# Designing a helical minibinder against a rotifer UBP-type domain

A phenylalanine in a loop of the target lay against the second and third helices of the starting binder, in a largely nonpolar corner of an interface rich in charged residues. The target was a UBP-type domain-containing protein from bdelloid rotifers (the sequence may be one domain of it), and the binder was a 90-residue miniprotein. All structures and outcomes described here were predicted by computation, and none was checked in the laboratory.

Target sequence: MQSNNNNAPTTTSSHSATGTNGNDEDVNLIGPFAVVPKQDCPHVENRSYTLPTSAQKIDGHQPPCEICHEITENWVCLNSSCSIIGCSRYQQRHMLQHYETSGHNICLSLSDHSFYCFKCDSYIDHQNFQQVKTQLMSE

Starting binder sequence: SIGQVEQMLLVMKRVMETYLDFLKKVGEKMTEEEEKFYNAFKKLYDDMADLYNAGKYEEAIKFYKENEIKMLALRRTLRNMADPLYRKLQ

Predicted structure:
């Protein structure tokens, strides 16, 4: 919800009053490691994206990777008619492998709701993701 | 929900573990700034985990709700810190 992916709920939320009053200057959400998502990814399709049903949380937990059953840091493919759940490249790289075999460029993180394009090798944002962001807020 | 707390604890633990593992495999240490972000993330994890492990589930849920935005932002930050290390290991 924060970082580079989002504007959508990221300022989010009115629940930030706690902790922020502590003036957490040492915890600067924008620092040398901040990433601003690419706004002009040419691979975003001209359609409103929707959250695949395979991505729905189960009792607050993200669905497991379909290949290795990893239970943390999974992604869902957003290519039309696809909805595979694969783990991050920091785990067993099954979503990256999916991109390499299928050519499906764009996925959504089930851990922080960021959007990523493998072909641009970049986090991305686009107005066509708005419905996905809305659906994620209702989970 | 307590499920959301459990999931976030699992994710946060994995993020820290893989980052430390990448540092070890590359043979590097955190800079002062990286250590600041890592320690901030670890403190959030430890505080929420302490509540959860003590069975104080309502308190853990409240802690999660109050800090969720910061947890997600720091998770992203730690992954941005880890990515150059990951690429060196490729």
């Amino acid at each position: 919800m924060q970082s580079n992916n989002n504007n959508a709920p990221t300022t989010t939320s009115s629940h930030s009053a706690t902790g922020t009053n502590g003036n957490d200057e040492d915890v600067n959400l924008i620092g040398p490691f901040a990433v601003v998502p690419k706004q002009d990814c040419p691979h975003v399709e001209n359609r409103s994206y929707t959250l695949p049903t395979s991505a729905q949380k189960i009792d607050g937990h993200q669905p497991p990777c379909e290949i290795c059953h990893e239970i943390t840091e999974n992604w869902v493919c957003l290519n039309s008619s696809c909805s595979i759940i694969g783990c991050s490249r920091y785990q067993q790289r099954h979503m990256l492998q999916h991109y390499e075999t299928s050519g499906h460029n764009i996925c959504l993180s089930l851990s922080d709701h960021s959007f990523y394009c493998f072909k641009c090798d970049s986090y991305i944002d686009h107005q066509n993701f708005q419905q996905v962001k809305t659906q994620l807020m209702s989970e | 929900s307590i499920g959301q707390v459990e999931q976030m604890l699992l994710v946060m633990k994995r993020v820290m573990e893989t980052y430390l593992d990448f540092l070890k495999k590359v043979g590097e240490k955190m800079t002062e700034e990286e250590e600041k972000f890592y320690n901030a993330f670890k403190k959030l994890y430890d505080d929420m985990a302490d509540l959860y492990n003590a069975g104080k589930y309502e308190e853990a849920i409240k802690f999660y709700k109050e800090n969720e935005i910061k947890m997600l932002a720091l998770r992203r930050t730690l992954r941005n810190m880890a990515d150059p290390l990951y690429r060196k290991l490729q």

Each variant carried one mutation in the binder and was compared with the best design so far.

## The Phe33 loop and helix 1

F37Y added a hydroxyl to Phe37 in helix 2, which rested against the target's Asn28 and Phe33. Predicted binding was unchanged. The tyrosine lay against the target's Val27, Pro32 and Phe33 and hydrogen-bonded to the Asn28 backbone. That bond may merely have replaced one to water, and phenylalanine was retained.

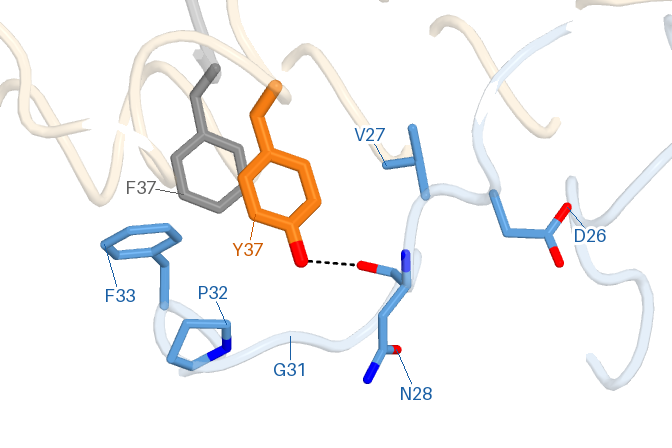
F37Y near the target's Asn28, Pro32 and Phe33, with the old side chain gray, the new one orange and target residues blue. Each close-up shows one of several predicted models, with close polar atoms joined by dashes; some don't hold up in repeat predictions, and the text doesn't count them.

Leu10, in helix 1, only grazed the target's His61, Ile71 and Thr72. With L10S the design ranked about the same, so leucine stayed. Serine still brushed Ile71 and Thr72, suggesting that the larger side chain had contributed little there.

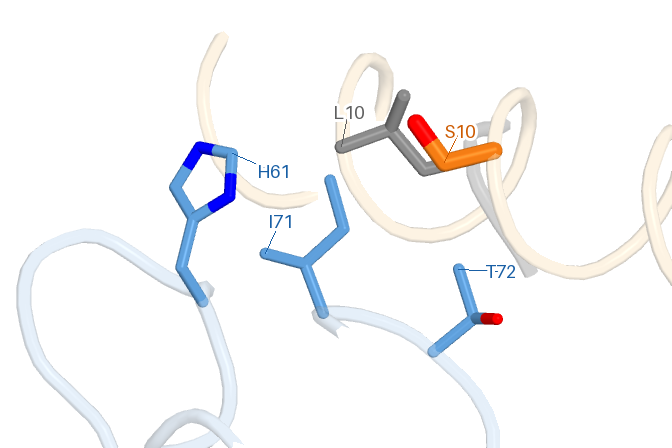
L10S beside the target's His61, Ile71 and Thr72.

Q4E put a negative charge near the start of helix 1, where Gln4 had faint contact with the target's Asp59 and Gly60. The modelled interface was no better or worse. Glutamate formed a salt bridge with the target's Lys57, but the binder's Arg76 lost its bridge to Asp112 and its hydrogen bonds. These changes may have offset each other, and the mutation was dropped.

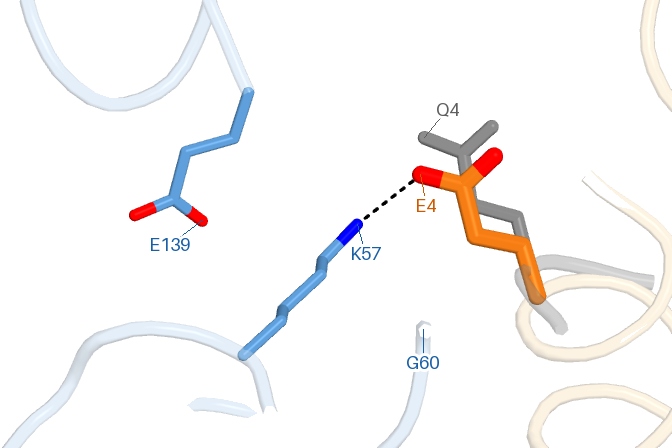
Q4E with the target's Lys57 and Gly60.

Q7N shortened Gln7 of helix 1, which lay against the target's His61 and Gln62 and hydrogen-bonded to the backbones of Gln62 and Ile71. This variant was predicted to bind better and became the best design so far. Asparagine kept the His61 contact and the Gln62 bond while the binder shifted, bringing its Val11, Arg14 and Thr18 against the target's Ser111, Thr72 and Tyr90, respectively. The shorter amide probably let helix 1 settle more favorably, even though the binder's Arg75 and Arg76 lost their salt bridges to Asp112.

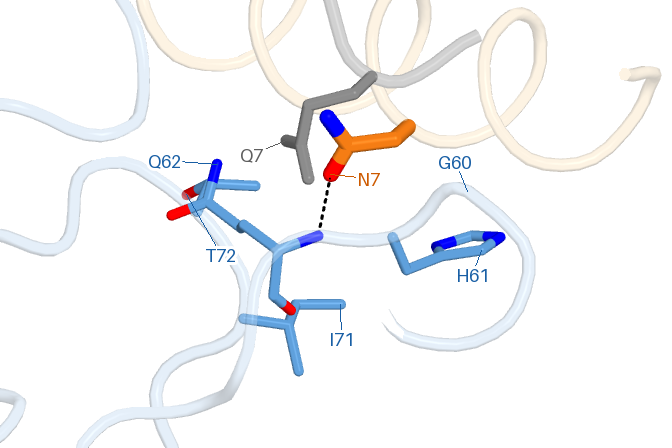
Q7N among the target's His61, Gln62 and Ile71.

## The Thr72 and Tyr90 loops

In the Q7N design, Arg79 of helix 3 leaned on the target's Tyr90 and hydrogen-bonded to Tyr123. R79N left predicted binding where it was and was not adopted. In a shifted pose, asparagine kept the Tyr90 contact and bonded to the target's Glu73, so a positive charge seemed dispensable here.

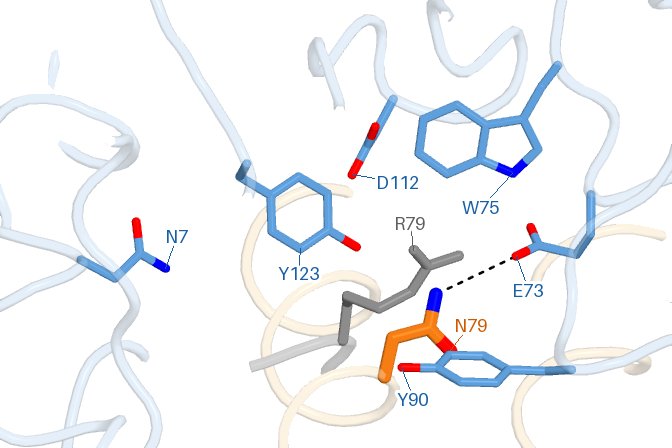
R79N with the target's Glu73, Tyr90 and Tyr123.

V11H placed an imidazole ring in helix 1, where Val11 sat against the target's Thr72 and Ser111. The variant ranked far lower and was rejected. No reliable binding arrangement emerged, so its contacts could not be read. A plausible explanation is that the space occupied by valine could not take a larger, more polar group.

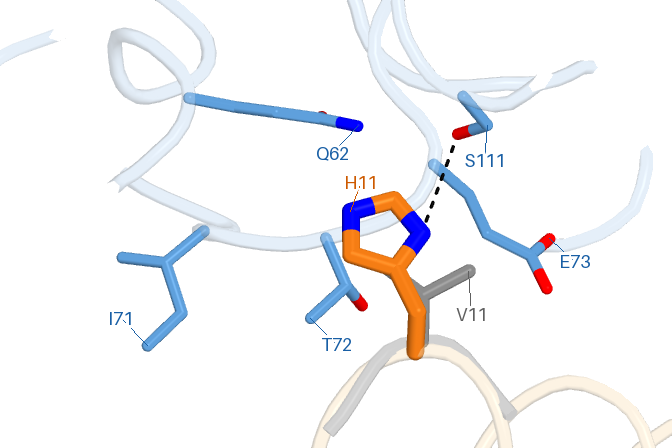
V11H near the target's Thr72 and Ser111.

## Helices 2 and 3 at the Phe33 loop

The binder's Glu33, in helix 2, lay across the target's Pro32 and Phe33. Predicted binding held steady with E33V, and glutamate was kept. Valine touched the same residues despite a shift in pose, implying that the contact relied on side-chain carbon more than on charge.

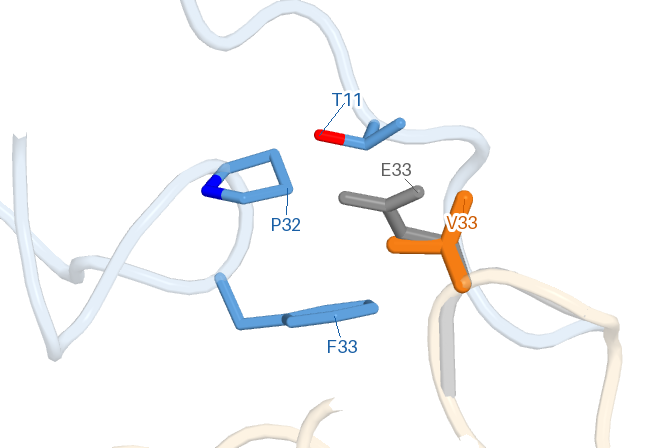
E33V at the target's Pro32 and Phe33, with the old binder superimposed on the new pose.

N80Q lengthened Asn80 in helix 3, which hydrogen-bonded to the backbone of the target's Phe33 and touched Phe33 and Val35. The ranking hardly moved, and asparagine stayed. Glutamine gave up the bond and rested on Ala34 and Val35, while the binder's Thr18 gained a hydrogen bond to the target's Gln91, perhaps in compensation.

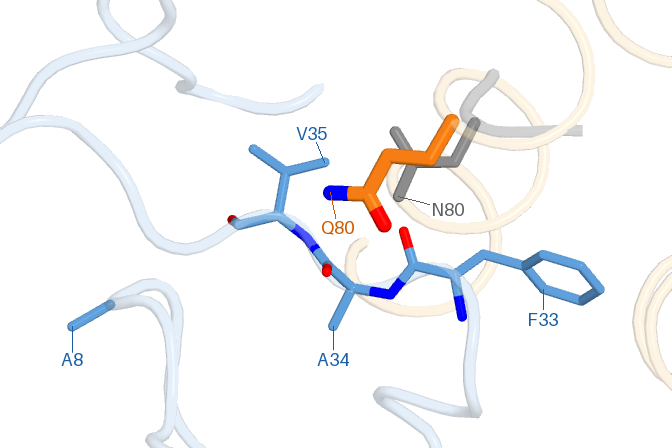
N80Q alongside the target's Phe33, Ala34 and Val35.

## Charged patches at Glu70 and Asp112

Arg14, in helix 1, formed a salt bridge with the target's Glu70 and both touched and hydrogen-bonded to Thr72 and Gln91. With R14M the modelled interface deteriorated sharply, and the mutation was discarded. Methionine still reached Thr72 and Gln91 but made none of the polar bonds. The pose shifted, and the binder's Asn7 and Arg76 lost their bonds to the target backbone. The guanidinium group had probably anchored the helix in a way that a nonpolar chain could not.

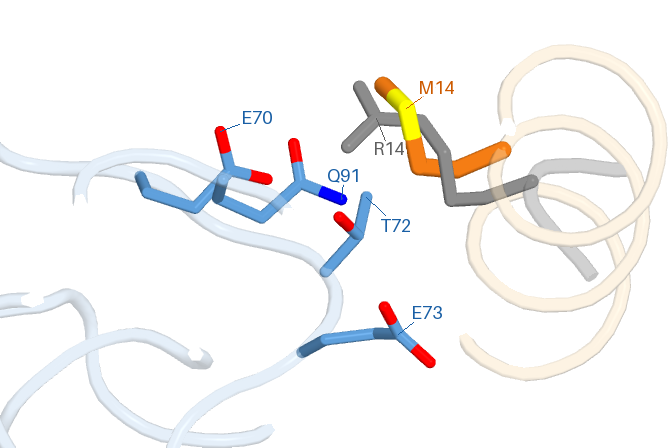
R14M among the target's Glu70, Thr72 and Gln91.

R76P introduced proline into helix 3, where Arg76 touched the target's Asp112 and bonded to its backbone. The variant ranked level with its parent and was set aside. Proline nestled against the target's Val35, Asp112 and Tyr123, and the binder's Arg75 regained its salt bridge to Asp112. These contacts may have balanced the lost bond, although proline usually strains a helix.

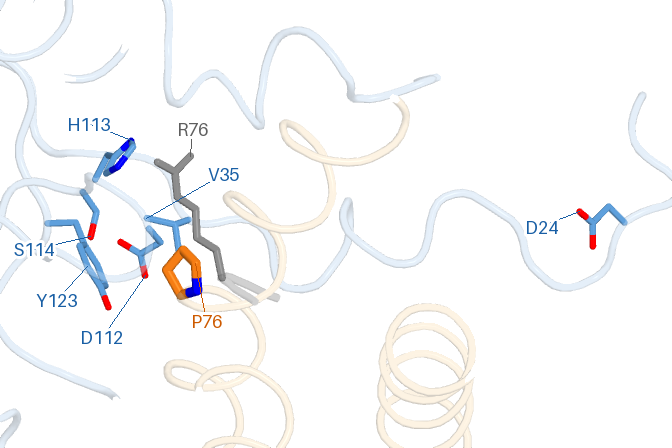
R76P with the target's Val35, Asp112 and Tyr123.

## Helix 3 opposite Arg89 and Tyr90

The binder's Asp83 formed a salt bridge with the target's Arg89 and a hydrogen bond with Tyr90. D83Q removed the charge and lengthened the side chain. Predicted binding was essentially unaltered, and the mutation was not kept. Glutamine only skimmed Tyr90, so the aspartate's bonds had apparently brought little net benefit.

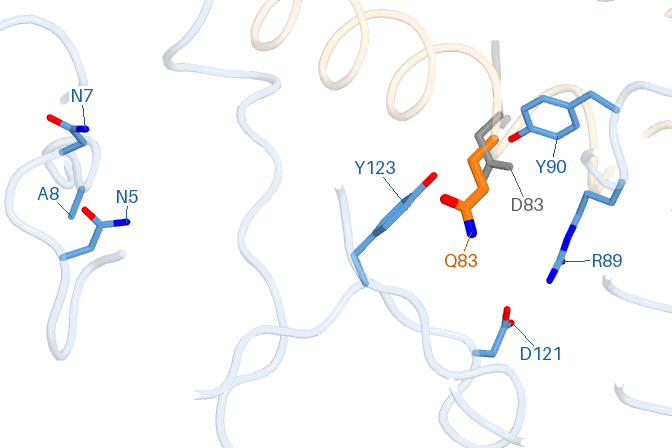
D83Q facing the target's Arg89 and Tyr90.

D83E lengthened the same aspartate, again next to Arg89 and Tyr90, while preserving its charge. The modelled interface improved, making Q7N/D83E the best design so far. Glutamate kept both interactions, and in the shifted pose its backbone also bonded to Tyr90. The binder's Thr18 gained a hydrogen bond to the target's Gln91. Since glutamine had similar length and brought no gain, the benefit probably required reach and negative charge together.

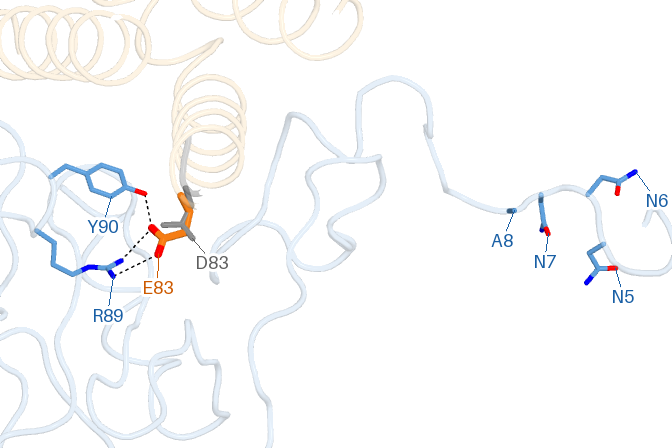
D83E opposite the target's Arg89 and Tyr90.

E83W then replaced this glutamate, with its bonds to the target's Arg89 and Tyr90, by a large aromatic residue. The variant was predicted to bind much worse, so glutamate remained. Tryptophan merely lay against Arg89, and the binder's Asn7 and Thr18 lost their hydrogen bonds. Neutral glutamine had been tolerated, which suggests that bulk added to the cost of losing the charge.

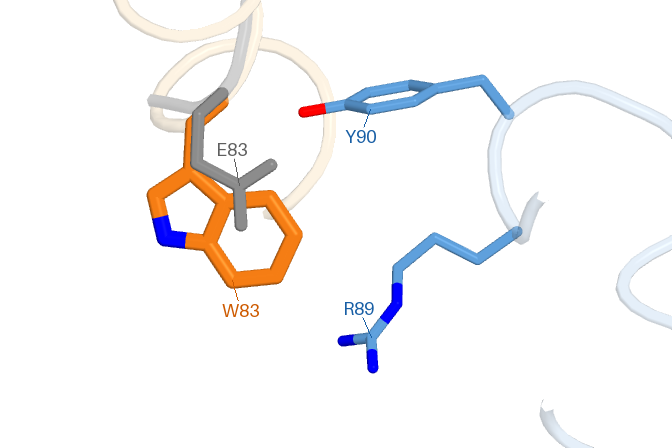
E83W next to the target's Arg89 and Tyr90.

## The rim of the interface

Y64F removed the hydroxyl from Tyr64 in helix 3, which scarcely reached the target's Lys57. There was no appreciable change in rank, and tyrosine was retained. Phenylalanine made no persistent target contact, consistent with a position at the margin of the site.

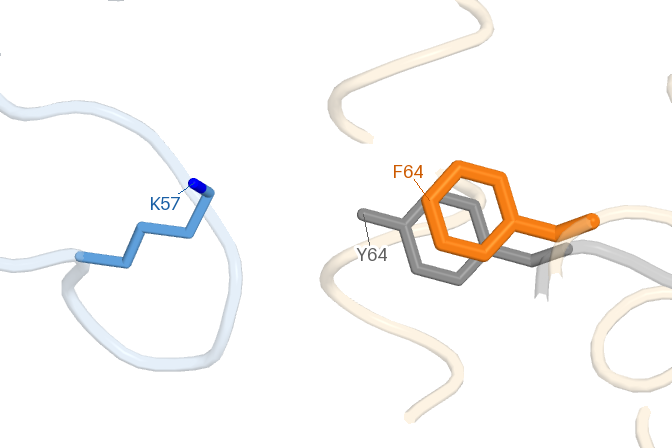
Y64F and the target's Lys57.

Ile69, also in helix 3, touched Thr18 in the target's N-terminal stretch. I69M was neutral for predicted binding and was not carried forward. Methionine made only a glancing contact with the target's Met137, suggesting that neither side chain supplied important packing.

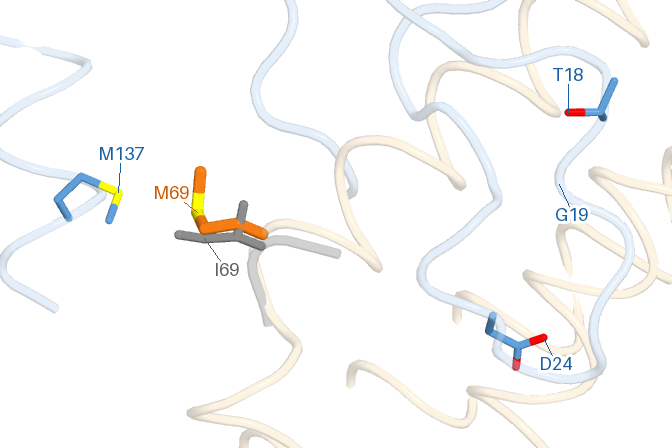
I69M with the target's Thr18 and Met137.

L10H altered the helix 1 leucine that lightly touched the target's His61, Ile71 and Thr72. It ranked alongside its parent, and leucine again stayed. Histidine settled against Ile71. With serine also tolerated, this position appeared to accept varied sizes and polarities.

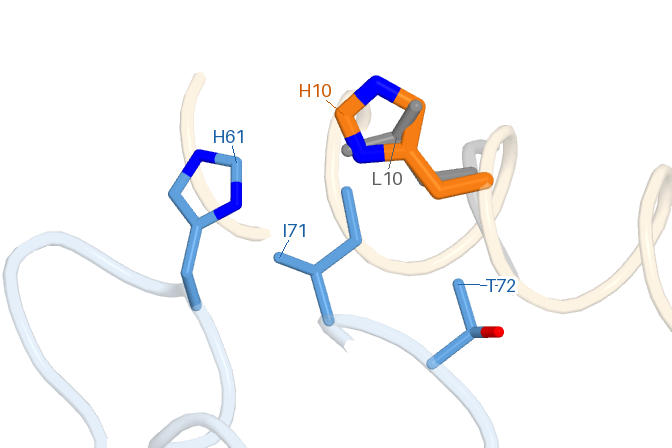
L10H near the target's His61, Ile71 and Thr72.

E33A trimmed the binder's Glu33, which lay on the target's Pro32 and Phe33, to a methyl group. The modelled interface was about as good as before, and the mutation was left out. Alanine kept only the Phe33 contact, while the binder's Ala73 and Thr77 engaged the target's Leu29. As with valine, the acid seemed unnecessary.

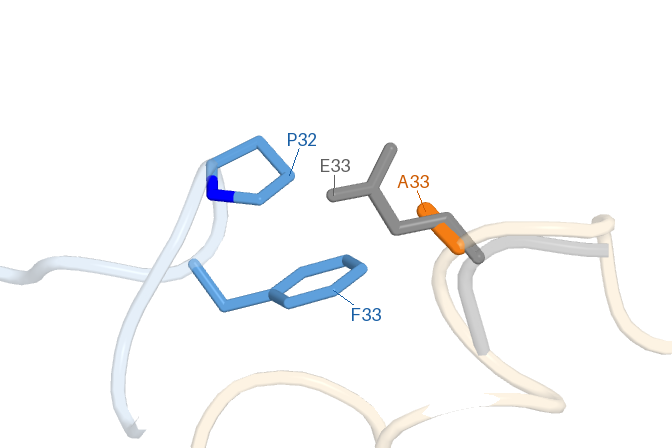
E33A against the target's Pro32 and Phe33.

## The Asp112 and Asp59 loops

By this stage Arg75 of helix 3 formed salt bridges with the target's Glu73 and Asp112 and a hydrogen bond with Ser111. R75H improved predicted binding and was incorporated into the best design so far. The pose shifted, and histidine lay against Ser111 and Asp112 with none of those bonds. The contacts do not readily explain the gain, though a compact ring may have fitted better than a long, flexible arginine.

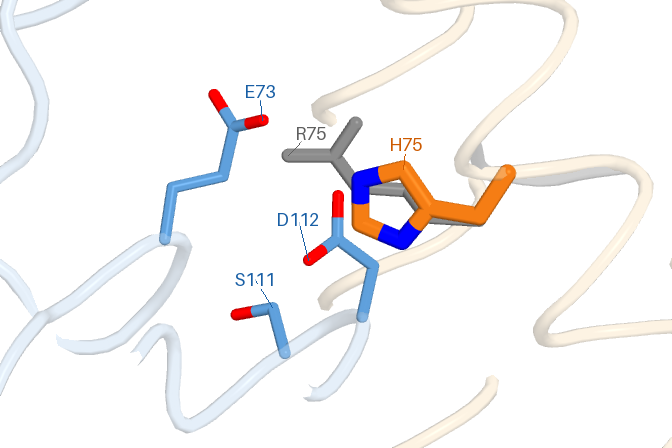
R75H with the target's Glu73, Ser111 and Asp112.

G3N added a side chain to Gly3 of helix 1, which had slight contact with the target's Asp59, Gly60 and His61. Predicted binding did not change noticeably, and glycine was kept. Asparagine touched Asp59 and bonded to its backbone, but so peripheral a bond probably gained little over contact with water.

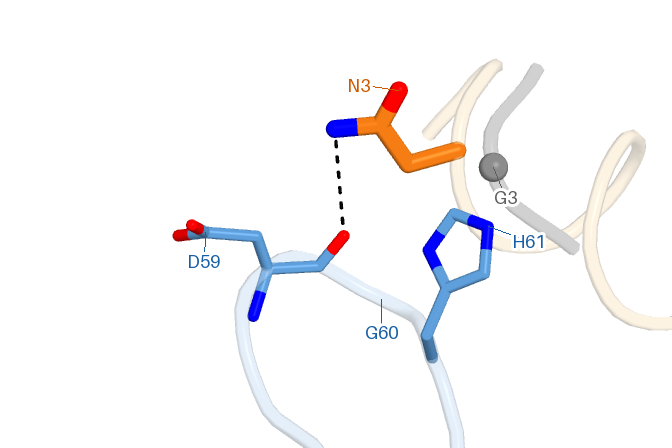
G3N beside the target's Asp59, Gly60 and His61.

## The complex as a whole

The best design overall was Q7N/R75H/D83E. It ranked far higher than the starting binder, and its interface was predicted with confidence.

Final binder sequence: SIGQVENMLLVMKRVMETYLDFLKKVGEKMTEEEEKFYNAFKKLYDDMADLYNAGKYEEAIKFYKENEIKMLALHRTLRNMAEPLYRKLQ

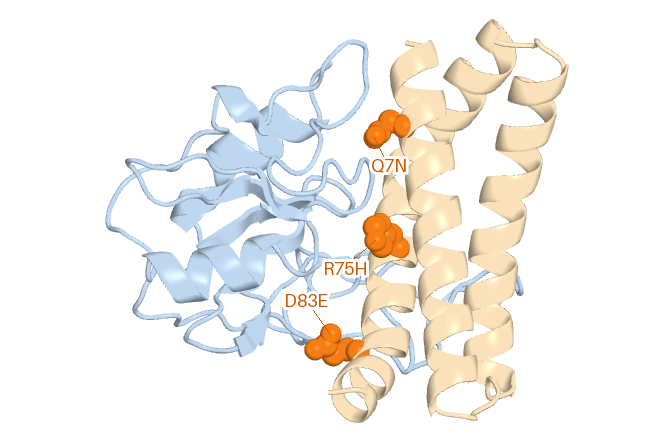
The final complex, with the target pale blue, the binder pale orange and side chains that differ from the start as orange spheres.

Against this target, the predictions favored a closely seated helix 1: a short amide at binder position 7 bonding to the Gln62 backbone, a compact valine at 11 against Thr72, and arginine at 14 engaging Glu70 and Gln91. In helix 3 they favored histidine over arginine at 75, against the target's Ser111 and Asp112, and glutamate at 83, opposite Arg89 and Tyr90. The target's Phe33 remained covered by helices 2 and 3, although no mutation around it brought a gain.

Binder positions 3, 4, 10, 33, 37, 64, 69, 76, 79 and 80 tolerated the substitutions tried, and an extra salt bridge or hydrogen bond at the rim was not enough to raise the rank. The changes to avoid, according to the models, were a bulky polar ring at 11, a nonpolar replacement for the arginine at 14, and a large aromatic in place of the glutamate at 83.